A binder for this site on the Cell division ZapA family protein from Eubacteriales faces a problem of mixed chemistry. The surface is largely helical, and its hydrophobic side chains lie among lysines and acidic residues. A partner has to cover the nonpolar area while leaving each nearby charge either solvated or paired.

Target sequence: MINDIIEIKLNGKTYRARLDMGAIAAAQFDVQKVKENMTVVEMFDSIKKENYKVINSLIIESIKRCHPQLTTEDILEDMKLKEKSVIMGQVAELIKASLPIDEDKKKEME

Starting nanobody sequence: DVQLQESGGGLVQAGGSLRLSCAASGSIDSFLIVGWWRQAPGKEREFVARILFNGKIELADSVKGRFTISIDSAENTLALQMNRLKPEDTAVYYCFAFHAASYWGQGTQVTVSS

Predicted starting complex, target first:
């Protein structure tokens, strides 16, 4: 089983998600529609600044990697403002899971 | 561009303590994940401890209760306090940081004698 897939809970509903280069590229494309010339590095910088367009795009595109039938609108309906600290924790878990497999696999195999 | 340099390794008796430090060329607070990994002779590199940007701290089961990970923002360092050391803790310890890419230090040797 691929270990970079995690479960994300939004509004009580559980999604599988994977933050890979495909998800990052799709999130970058989505963010650039409203904020031109944002690089991947700038996207990661903006997470700690609570840029929720970037944060939401990373989560949504990661979920779509595991649920290709879902639309952005389907997922947005479960992303509530009252859960913003939970959403930040989920981005942290996605980034952690996306680290090189050797790092995560070594932890699991030992 | 980012450079990480470990220090504080050495030879210590079983039951003893060591404190490792990792200096970063940029601000340590700018990373989304910082941590420590180790590699014993003939083994693959294994996770020891990390701090996520949301404040969550994770430790490998083998070091829980003995090791503490922390950031010293004033000194711009990541630290690993290692207590009650065992011979099984003998390894090269690597500082790790992530922001868009992964960065590794060169490692510092920790040797625990019985």
């Amino acid at each position: 089983m691929i270990n970079d897939i995690i479960e994300i809970k939004l509004n009580g509903k559980t999604y599988r998600a994977r933050l890979d280069m495909g998800a990052i590229a799709a999130a970058q494309f989505d963010v650039q529609k409203v904020k031109e010339n944002m690089t991947v590095v700038e996207m990661f910088d903006s997470i700690k600044k609570e840029n929720y367009k970037v944060i939401n795009s990373l989560i949504i595109e990661s979920i779509k990697r595991c649920h290709p039938q879902l639309t952005t609108e389907d997922i947005l309906e479960d992303m509530k403002l009252k859960e913003k600290s939970v959403i930040m924790g989920q981005v942290a878990e996605l980034i952690k899971a996306s680290l090189p497999i050797d790092e995560d696999k070594k932890k699991e195999m030992e | 561009d980012v450079q990480l340099q470990e220090s504080g390794g050495g030879l210590v008796q079983a039951g003893g303590s060591l404190r490792l430090s990792c200096a970063a060329s940029g601000s340590i607070d700018s990373f989304l994940i910082v941590g420590w990994w180790r590699q014993a002779p003939g083994k693959e590199r294994e996770f020891v401890a990390r701090i996520l940007f949301n404040g969550k701290i994770e430790l490998a089961d083998s070091v829980k209760g003995r090791f503490t990970i922390s950031i010293d923002s004033a000194e711009n360092t990541l630290a690993l306090q290692m207590n009650r050391l065992k011979p099984e803790d003998t390894a090269v310890y690597y500082c790790f940081a992530f922001h868009a890419a992964s960065y590794w230090g060169q490692g510092t040797q920790v040797t625990v004698s019985s």

All structures and binding effects described here were computed, and none was measured. Numbering runs sequentially along each chain and follows no antibody scheme.

In the starting model, the binder's CDR1 laid L32 against the target's F44, I47 and K48, and I33 against I95, K96 and L99. CDR2 placed F53 among mostly nonpolar residues and gathered R50, K56 and E58 around the target's K96. From CDR3, F96 and F98 covered the target's L99, while H99 hydrogen-bonded to its D45.

## Step 1: S30Y, F53L, A100Y

Versus the starting design, S30Y, F53L and A100Y together were predicted to bind better. In CDR2, the smaller L53 kept the target's I47 and A92 but gave up K48, M88 and V91, and the binder's N54 settled against A92. Y100 lay on the target's V41, as alanine had, and Y30 only grazed D45 and K48. These contacts did not single out a cause. All three mutations were carried forward as the running best.

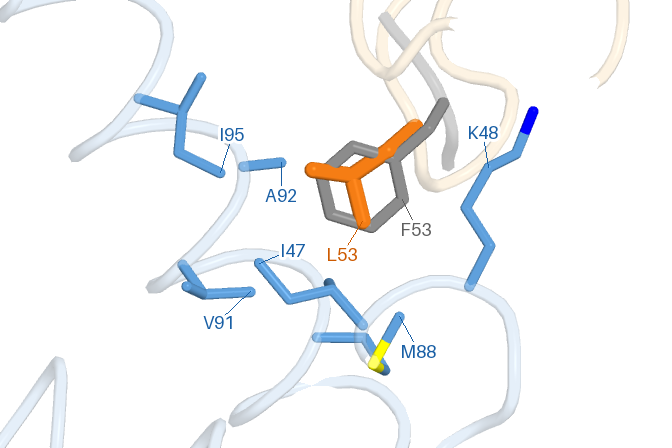
F53L beside the target's I47, M88 and A92, with the old side chain gray, the new one orange and target residues blue. Dashes in these pictures mark polar contacts in a single prediction; the description keeps to bonds found in a majority of the models.

## Step 2: L52I, N54S

The L52I/N54S mutant looked like a large predicted setback, with no reliable placement on the target. L52 had rested on the target's K96 and N54 on A92. Branching nearer the backbone at 52, or shortening 54, may have spoiled that fit.

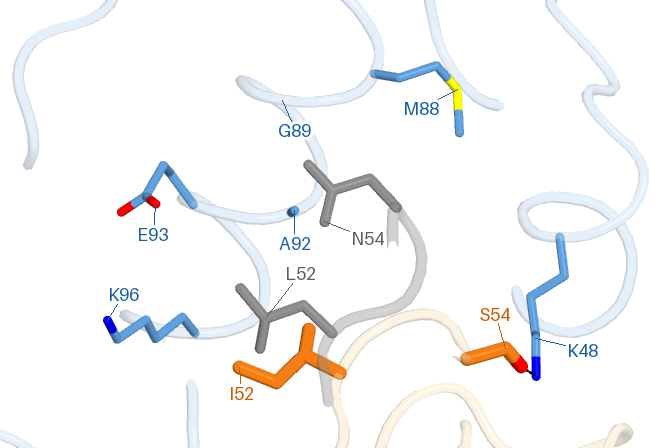
L52I and N54S near the target's A92, E93 and K96.

## Step 3: F31Y, L53K

Per the model, binding after F31Y and L53K moved sharply downward, and the complex became uncertain. F31 had bonded to the target's K48 through its backbone, which tyrosine could also do. Lysine was the likelier culprit, bringing charge to where L53 had touched the target's nonpolar I47 and A92.

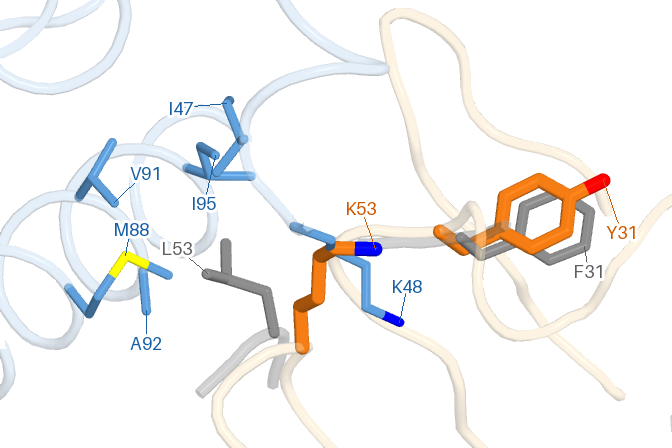
L53K and F31Y laid onto the earlier pose, near the target's I47, K48 and A92.

## Step 4: D29Q, R50K, E58W

The D29Q/R50K/E58W form was expected to grip far less tightly, and no dependable pose emerged. D29 had made a backbone hydrogen bond to the target's K48, while R50 and E58 had formed salt bridges with its D102 and K96, respectively. Tryptophan cannot supply the latter pairing, which may have mattered.

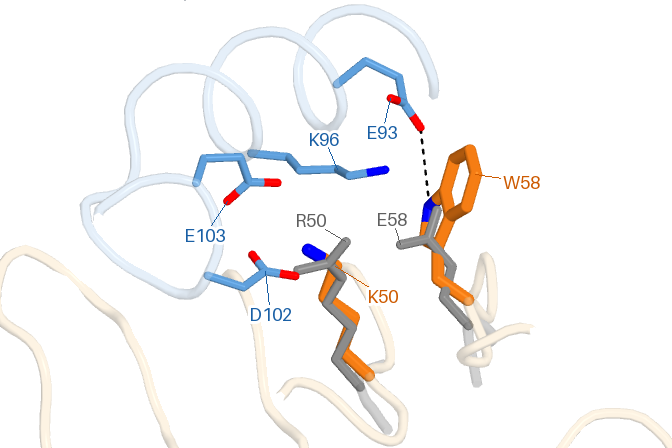
R50K and E58W near the target's E93, K96 and D102.

## Step 5: Y30R, Y100T

Versus the running best, Y30R with Y100T was predicted to bind better. In CDR1, arginine turned a glancing contact into a salt bridge with the target's D45. In CDR3, threonine touched the target's V40, V41 and F44, where tyrosine had reached only V41, suggesting that a compact side chain nestled more closely. Either could explain the gain, and both were kept in the new running best.

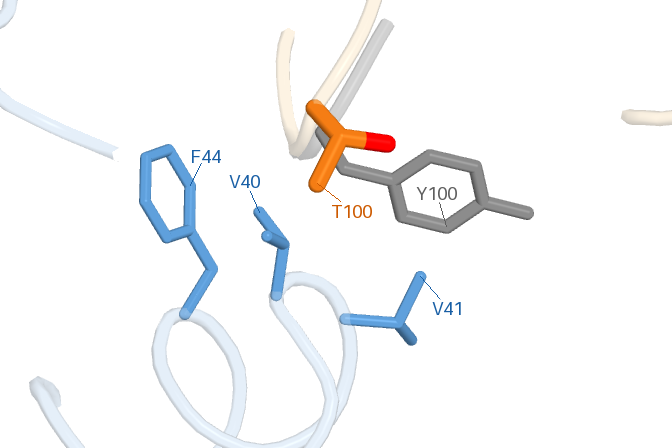
Y100T beside the target's V40, V41 and F44.

## Step 6: F31D, R50Y

The F31D/R50Y mutant looked far weaker in the prediction, which left its orientation unresolved. Aspartate removed an aromatic ring that may have supported CDR1 and its backbone bond to the target's K48. Tyrosine removed a like charge from beside the target's K96, but perhaps fitted less well than the flexible arginine.

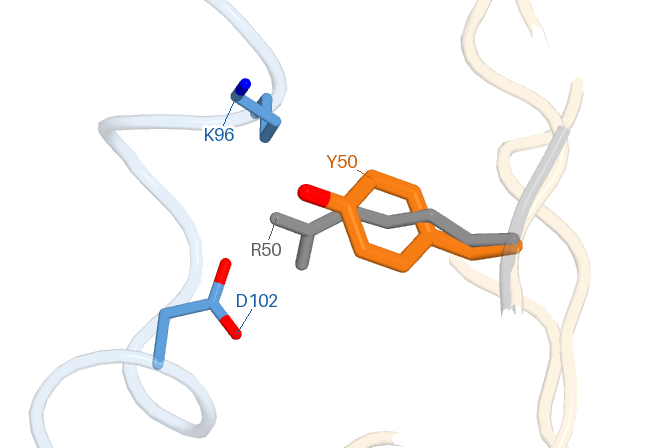
R50Y laid onto the earlier pose, near the target's K96 and D102.

## Step 7: L32R, K56R, S102K

Modelled binding fell steeply after L32R, K56R and S102K, leaving no credible pose. K56R preserved the charge that had paired with the target's E93, and S102 had only brushed its L99. The more plausible liability was arginine at 32, where leucine had covered the target's F44 beside the positive K48.

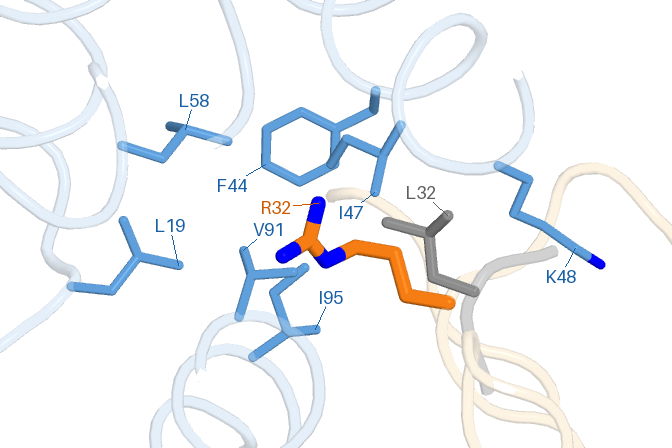
L32R laid onto the earlier pose, near the target's F44, I47 and K48.

## Step 8: L32S, I33E, N54D

The L32S/I33E/N54D form had a much looser predicted grip and no well-defined position. Serine withdrew hydrophobic cover from the target's F44, glutamate faced I95 and L99, and aspartate added charge by A92. Burying such polar groups would probably cost more than pairing with a nearby lysine could repay.

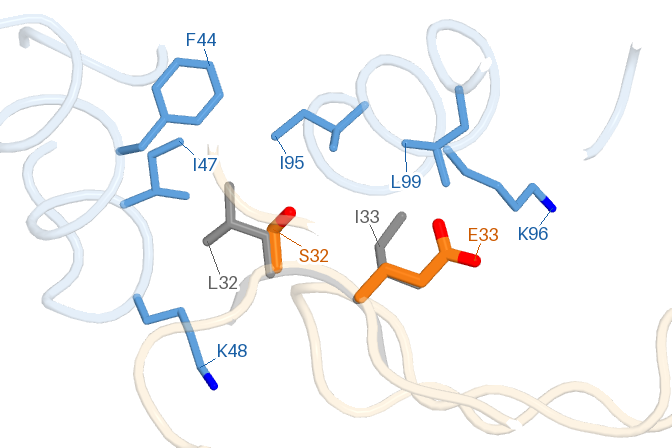
L32S and I33E laid onto the earlier pose, near the target's F44, I95 and L99.

## Step 9: D29P, L52R, N54H

Against the running best, D29P, L52R and N54H were computed to bind far worse, without a trustworthy complex. Proline may have distorted the backbone that bonded to the target's K48. Arginine and histidine brought larger groups to the target's A92, with the arginine also liable to repel K96.

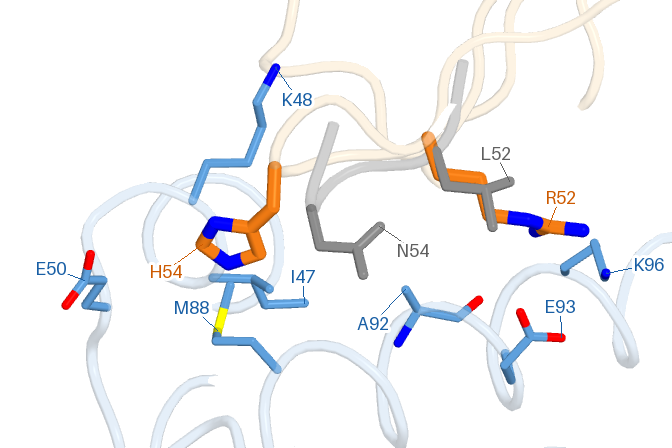
L52R and N54H laid onto the earlier pose, near the target's A92, E93 and K96.

## Step 10: R30K, L52D

The R30K/L52D mutant looked like a predicted setback. Although still positive, K30 lost the salt bridge to the target's D45 and merely grazed K48. D52 gained a salt bridge with the target's K96, but lost A92 and sat near the like-charged E93. The binder's N54 moved from A92 to M88, and its E58 stopped packing against K96. The new ion pair apparently did not cover these losses.

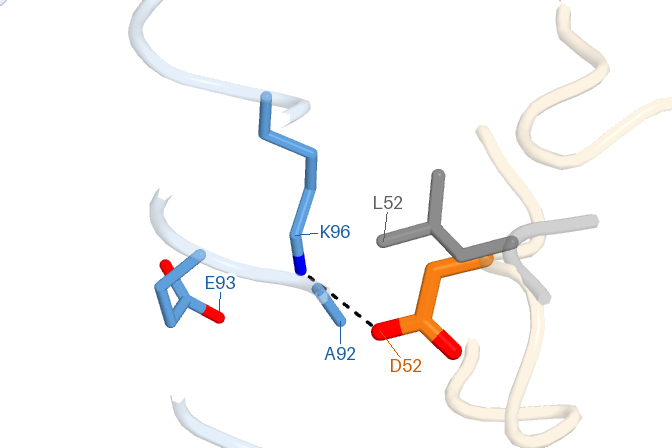
L52D beside the target's A92, E93 and K96.

## Step 11: L32P, L52I

In the model, L32P with L52I sent binding far downward, and no convincing arrangement remained. The leucines had covered the target's F44 and K48, and its A92 and K96, respectively. Proline could have bent CDR1, though L52I, shared with step 2, was also suspect.

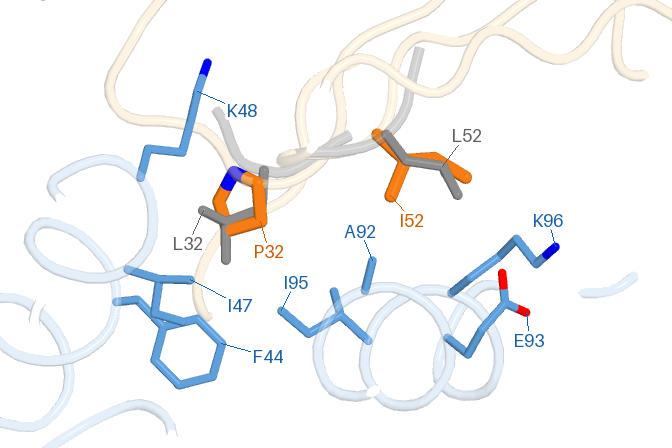
L32P and L52I near the target's F44, K48, A92 and K96.

## Step 12: N54R, F98L, T100H

The N54R/F98L/T100H form was predicted to hold much less tightly. L98 kept only the target's I95, whereas phenylalanine had also spanned F44 and L99. H100 lost V40, and R54 left A92 to skim S85. The binder shifted, breaking the salt bridge from its K56 to the target's E93 and separating L53 from I47 and R50 from K96. Reduced hydrophobic coverage may have let it slide.

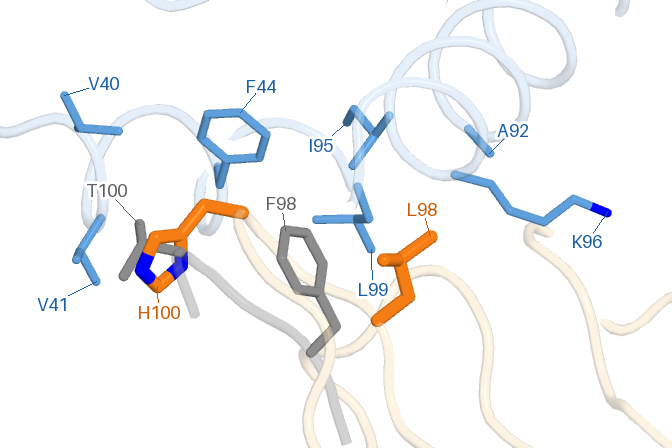
T100H and F98L near the target's V40, F44, I95 and L99.

## Step 13: R30H, F96L

Compared with the running best, R30H and F96L were expected to bind worse. Histidine, shorter and mostly neutral, made no salt bridge with the target's D45. In CDR3, leucine lacked the phenylalanine's steady contact with the target's L99. A new contact between the binder's L53 and the target's I95 seemed insufficient compensation.

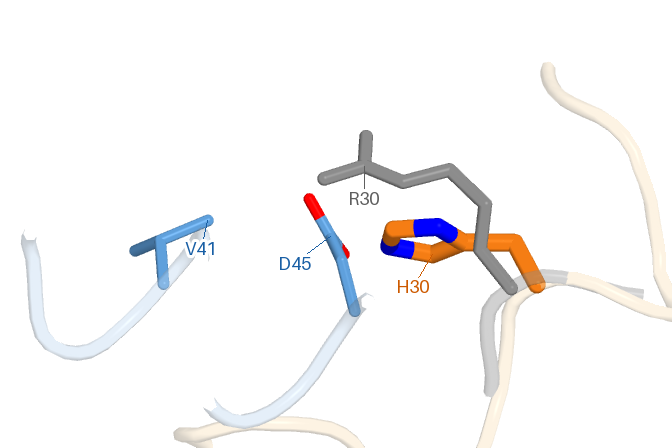
R30H near the target's V41 and D45.

## Step 14: D29E, R30A, L32I

The D29E/R30A/L32I mutant looked like a major predicted loss and could not be placed with confidence. Alanine removed the partner for the target's D45. The other mutations kept their chemical character but changed shape, possibly disturbing how CDR1 met the target's F44 and K48.

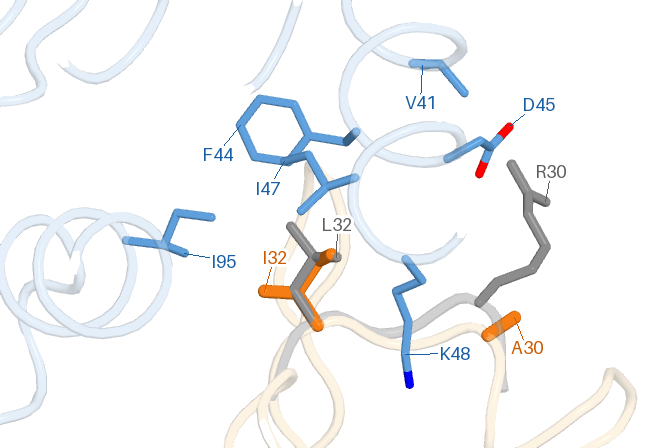
L32I and R30A near the target's F44, D45 and K48.

## Step 15: F98M, H99N, S102W

Computed binding dropped far below the running best after F98M, H99N and S102W, and the pose was doubtful. F98 had bridged the target's F44, I95 and L99. H99 had lain on V41 and F44 while hydrogen-bonding to the side chain and backbone of D45. Losing both rings probably hurt, though tryptophan's bulk near the target's L99 could also have contributed.

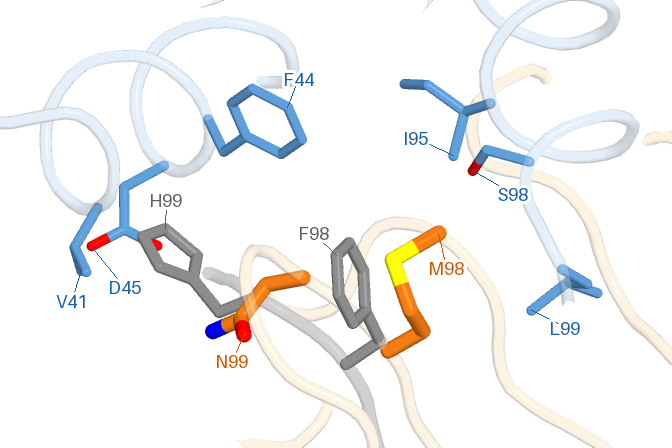
F98M and H99N near the target's F44, D45, I95 and L99.

## Step 16: I33T, S102R

The I33T/S102R form gripped far less tightly in the prediction. Threonine retained the target's L99 but lost I95 and K96. R102 hydrogen-bonded to the target's backbone at S98 and L99 and touched its P100. Meanwhile, the binder's N54 left A92, its K56 lost the salt bridge to E93, and its E44 approached the target's like-charged E103. New bonds at the rim seemed a poor exchange for central packing.

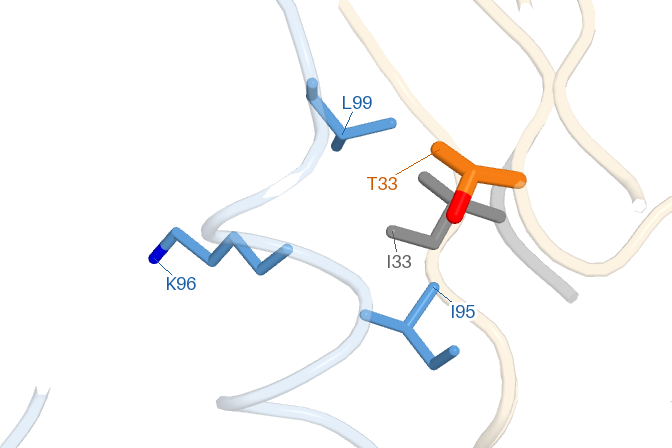
I33T beside the target's I95, K96 and L99.

## Step 17: R30K, L32G, E58F

Versus the running best, R30K, L32G and E58F were predicted to bind far worse, with no secure pose. Glycine left no side chain to cover the target's F44, and phenylalanine could not pair with its K96. Lysine at 30 had already missed the target's D45 in step 10.

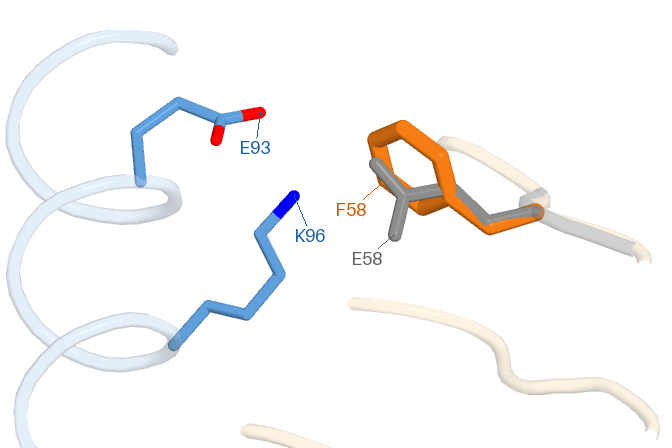
E58F laid onto the earlier pose, near the target's E93 and K96.

## Step 18: F31Q, R50Y, E58Q

The F31Q/R50Y/E58Q mutant looked far poorer in the model, and its placement was unreliable. Glutamine at 58 gave up the salt bridge to the target's K96, while tyrosine replaced the arginine lying against that lysine. As in step 6, the simultaneous loss of the binder's F31 kept the cause ambiguous.

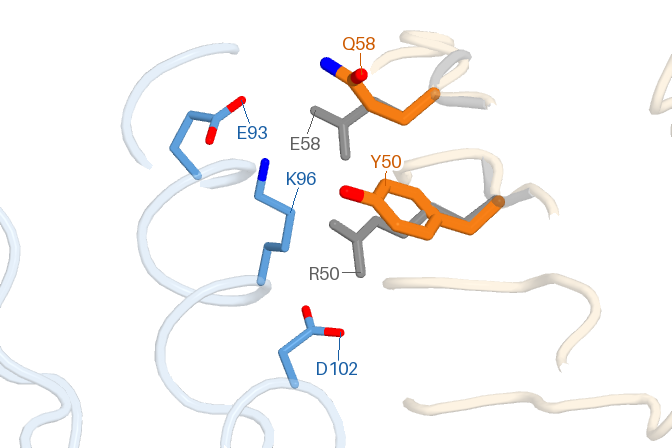
R50Y and E58Q laid onto the earlier pose, near the target's E93, K96 and D102.

## What the target asks of a binder

The best design overall came from step 5 and differed from the start by S30R, F53L and A100T. It was predicted to bind far better than the starting nanobody, with a confidently modelled interface.

Final sequence: DVQLQESGGGLVQAGGSLRLSCAASGSIDRFLIVGWWRQAPGKEREFVARILLNGKIELADSVKGRFTISIDSAENTLALQMNRLKPEDTAVYYCFAFHTASYWGQGTQVTVSS

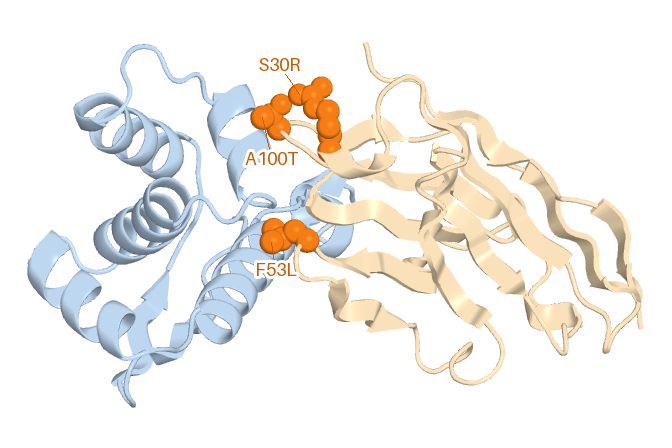
The final complex, with the target pale blue, the binder pale orange and side chains that differ from the start as orange spheres.

Because mutations always came in groups, preferences at single positions remained inferences. The predictions favored a hydrophobic center, with the binder's L32, I33, F96 and F98 covering the target's F44, I95 and L99. Leucines at binder positions 52 and 53 suited the area around the target's A92, and a compact threonine at 100 suited V40, V41 and F44. The framework's W37 and W104 added packing on the target's I101.

Around that center, the predictions favored well-placed polar partners: the binder's R30 and H99 for the target's D45, K56 for E93, E58 for K96, and the CDR1 backbone at 29 and 31 for K48. They disfavored designs that shrank the hydrophobic side chains or replaced them with charges, put proline or glycine in CDR1, or traded central packing for new polar bonds. Even designs with chemically similar replacements fared poorly, suggesting that reach and shape mattered here as well as charge and polarity.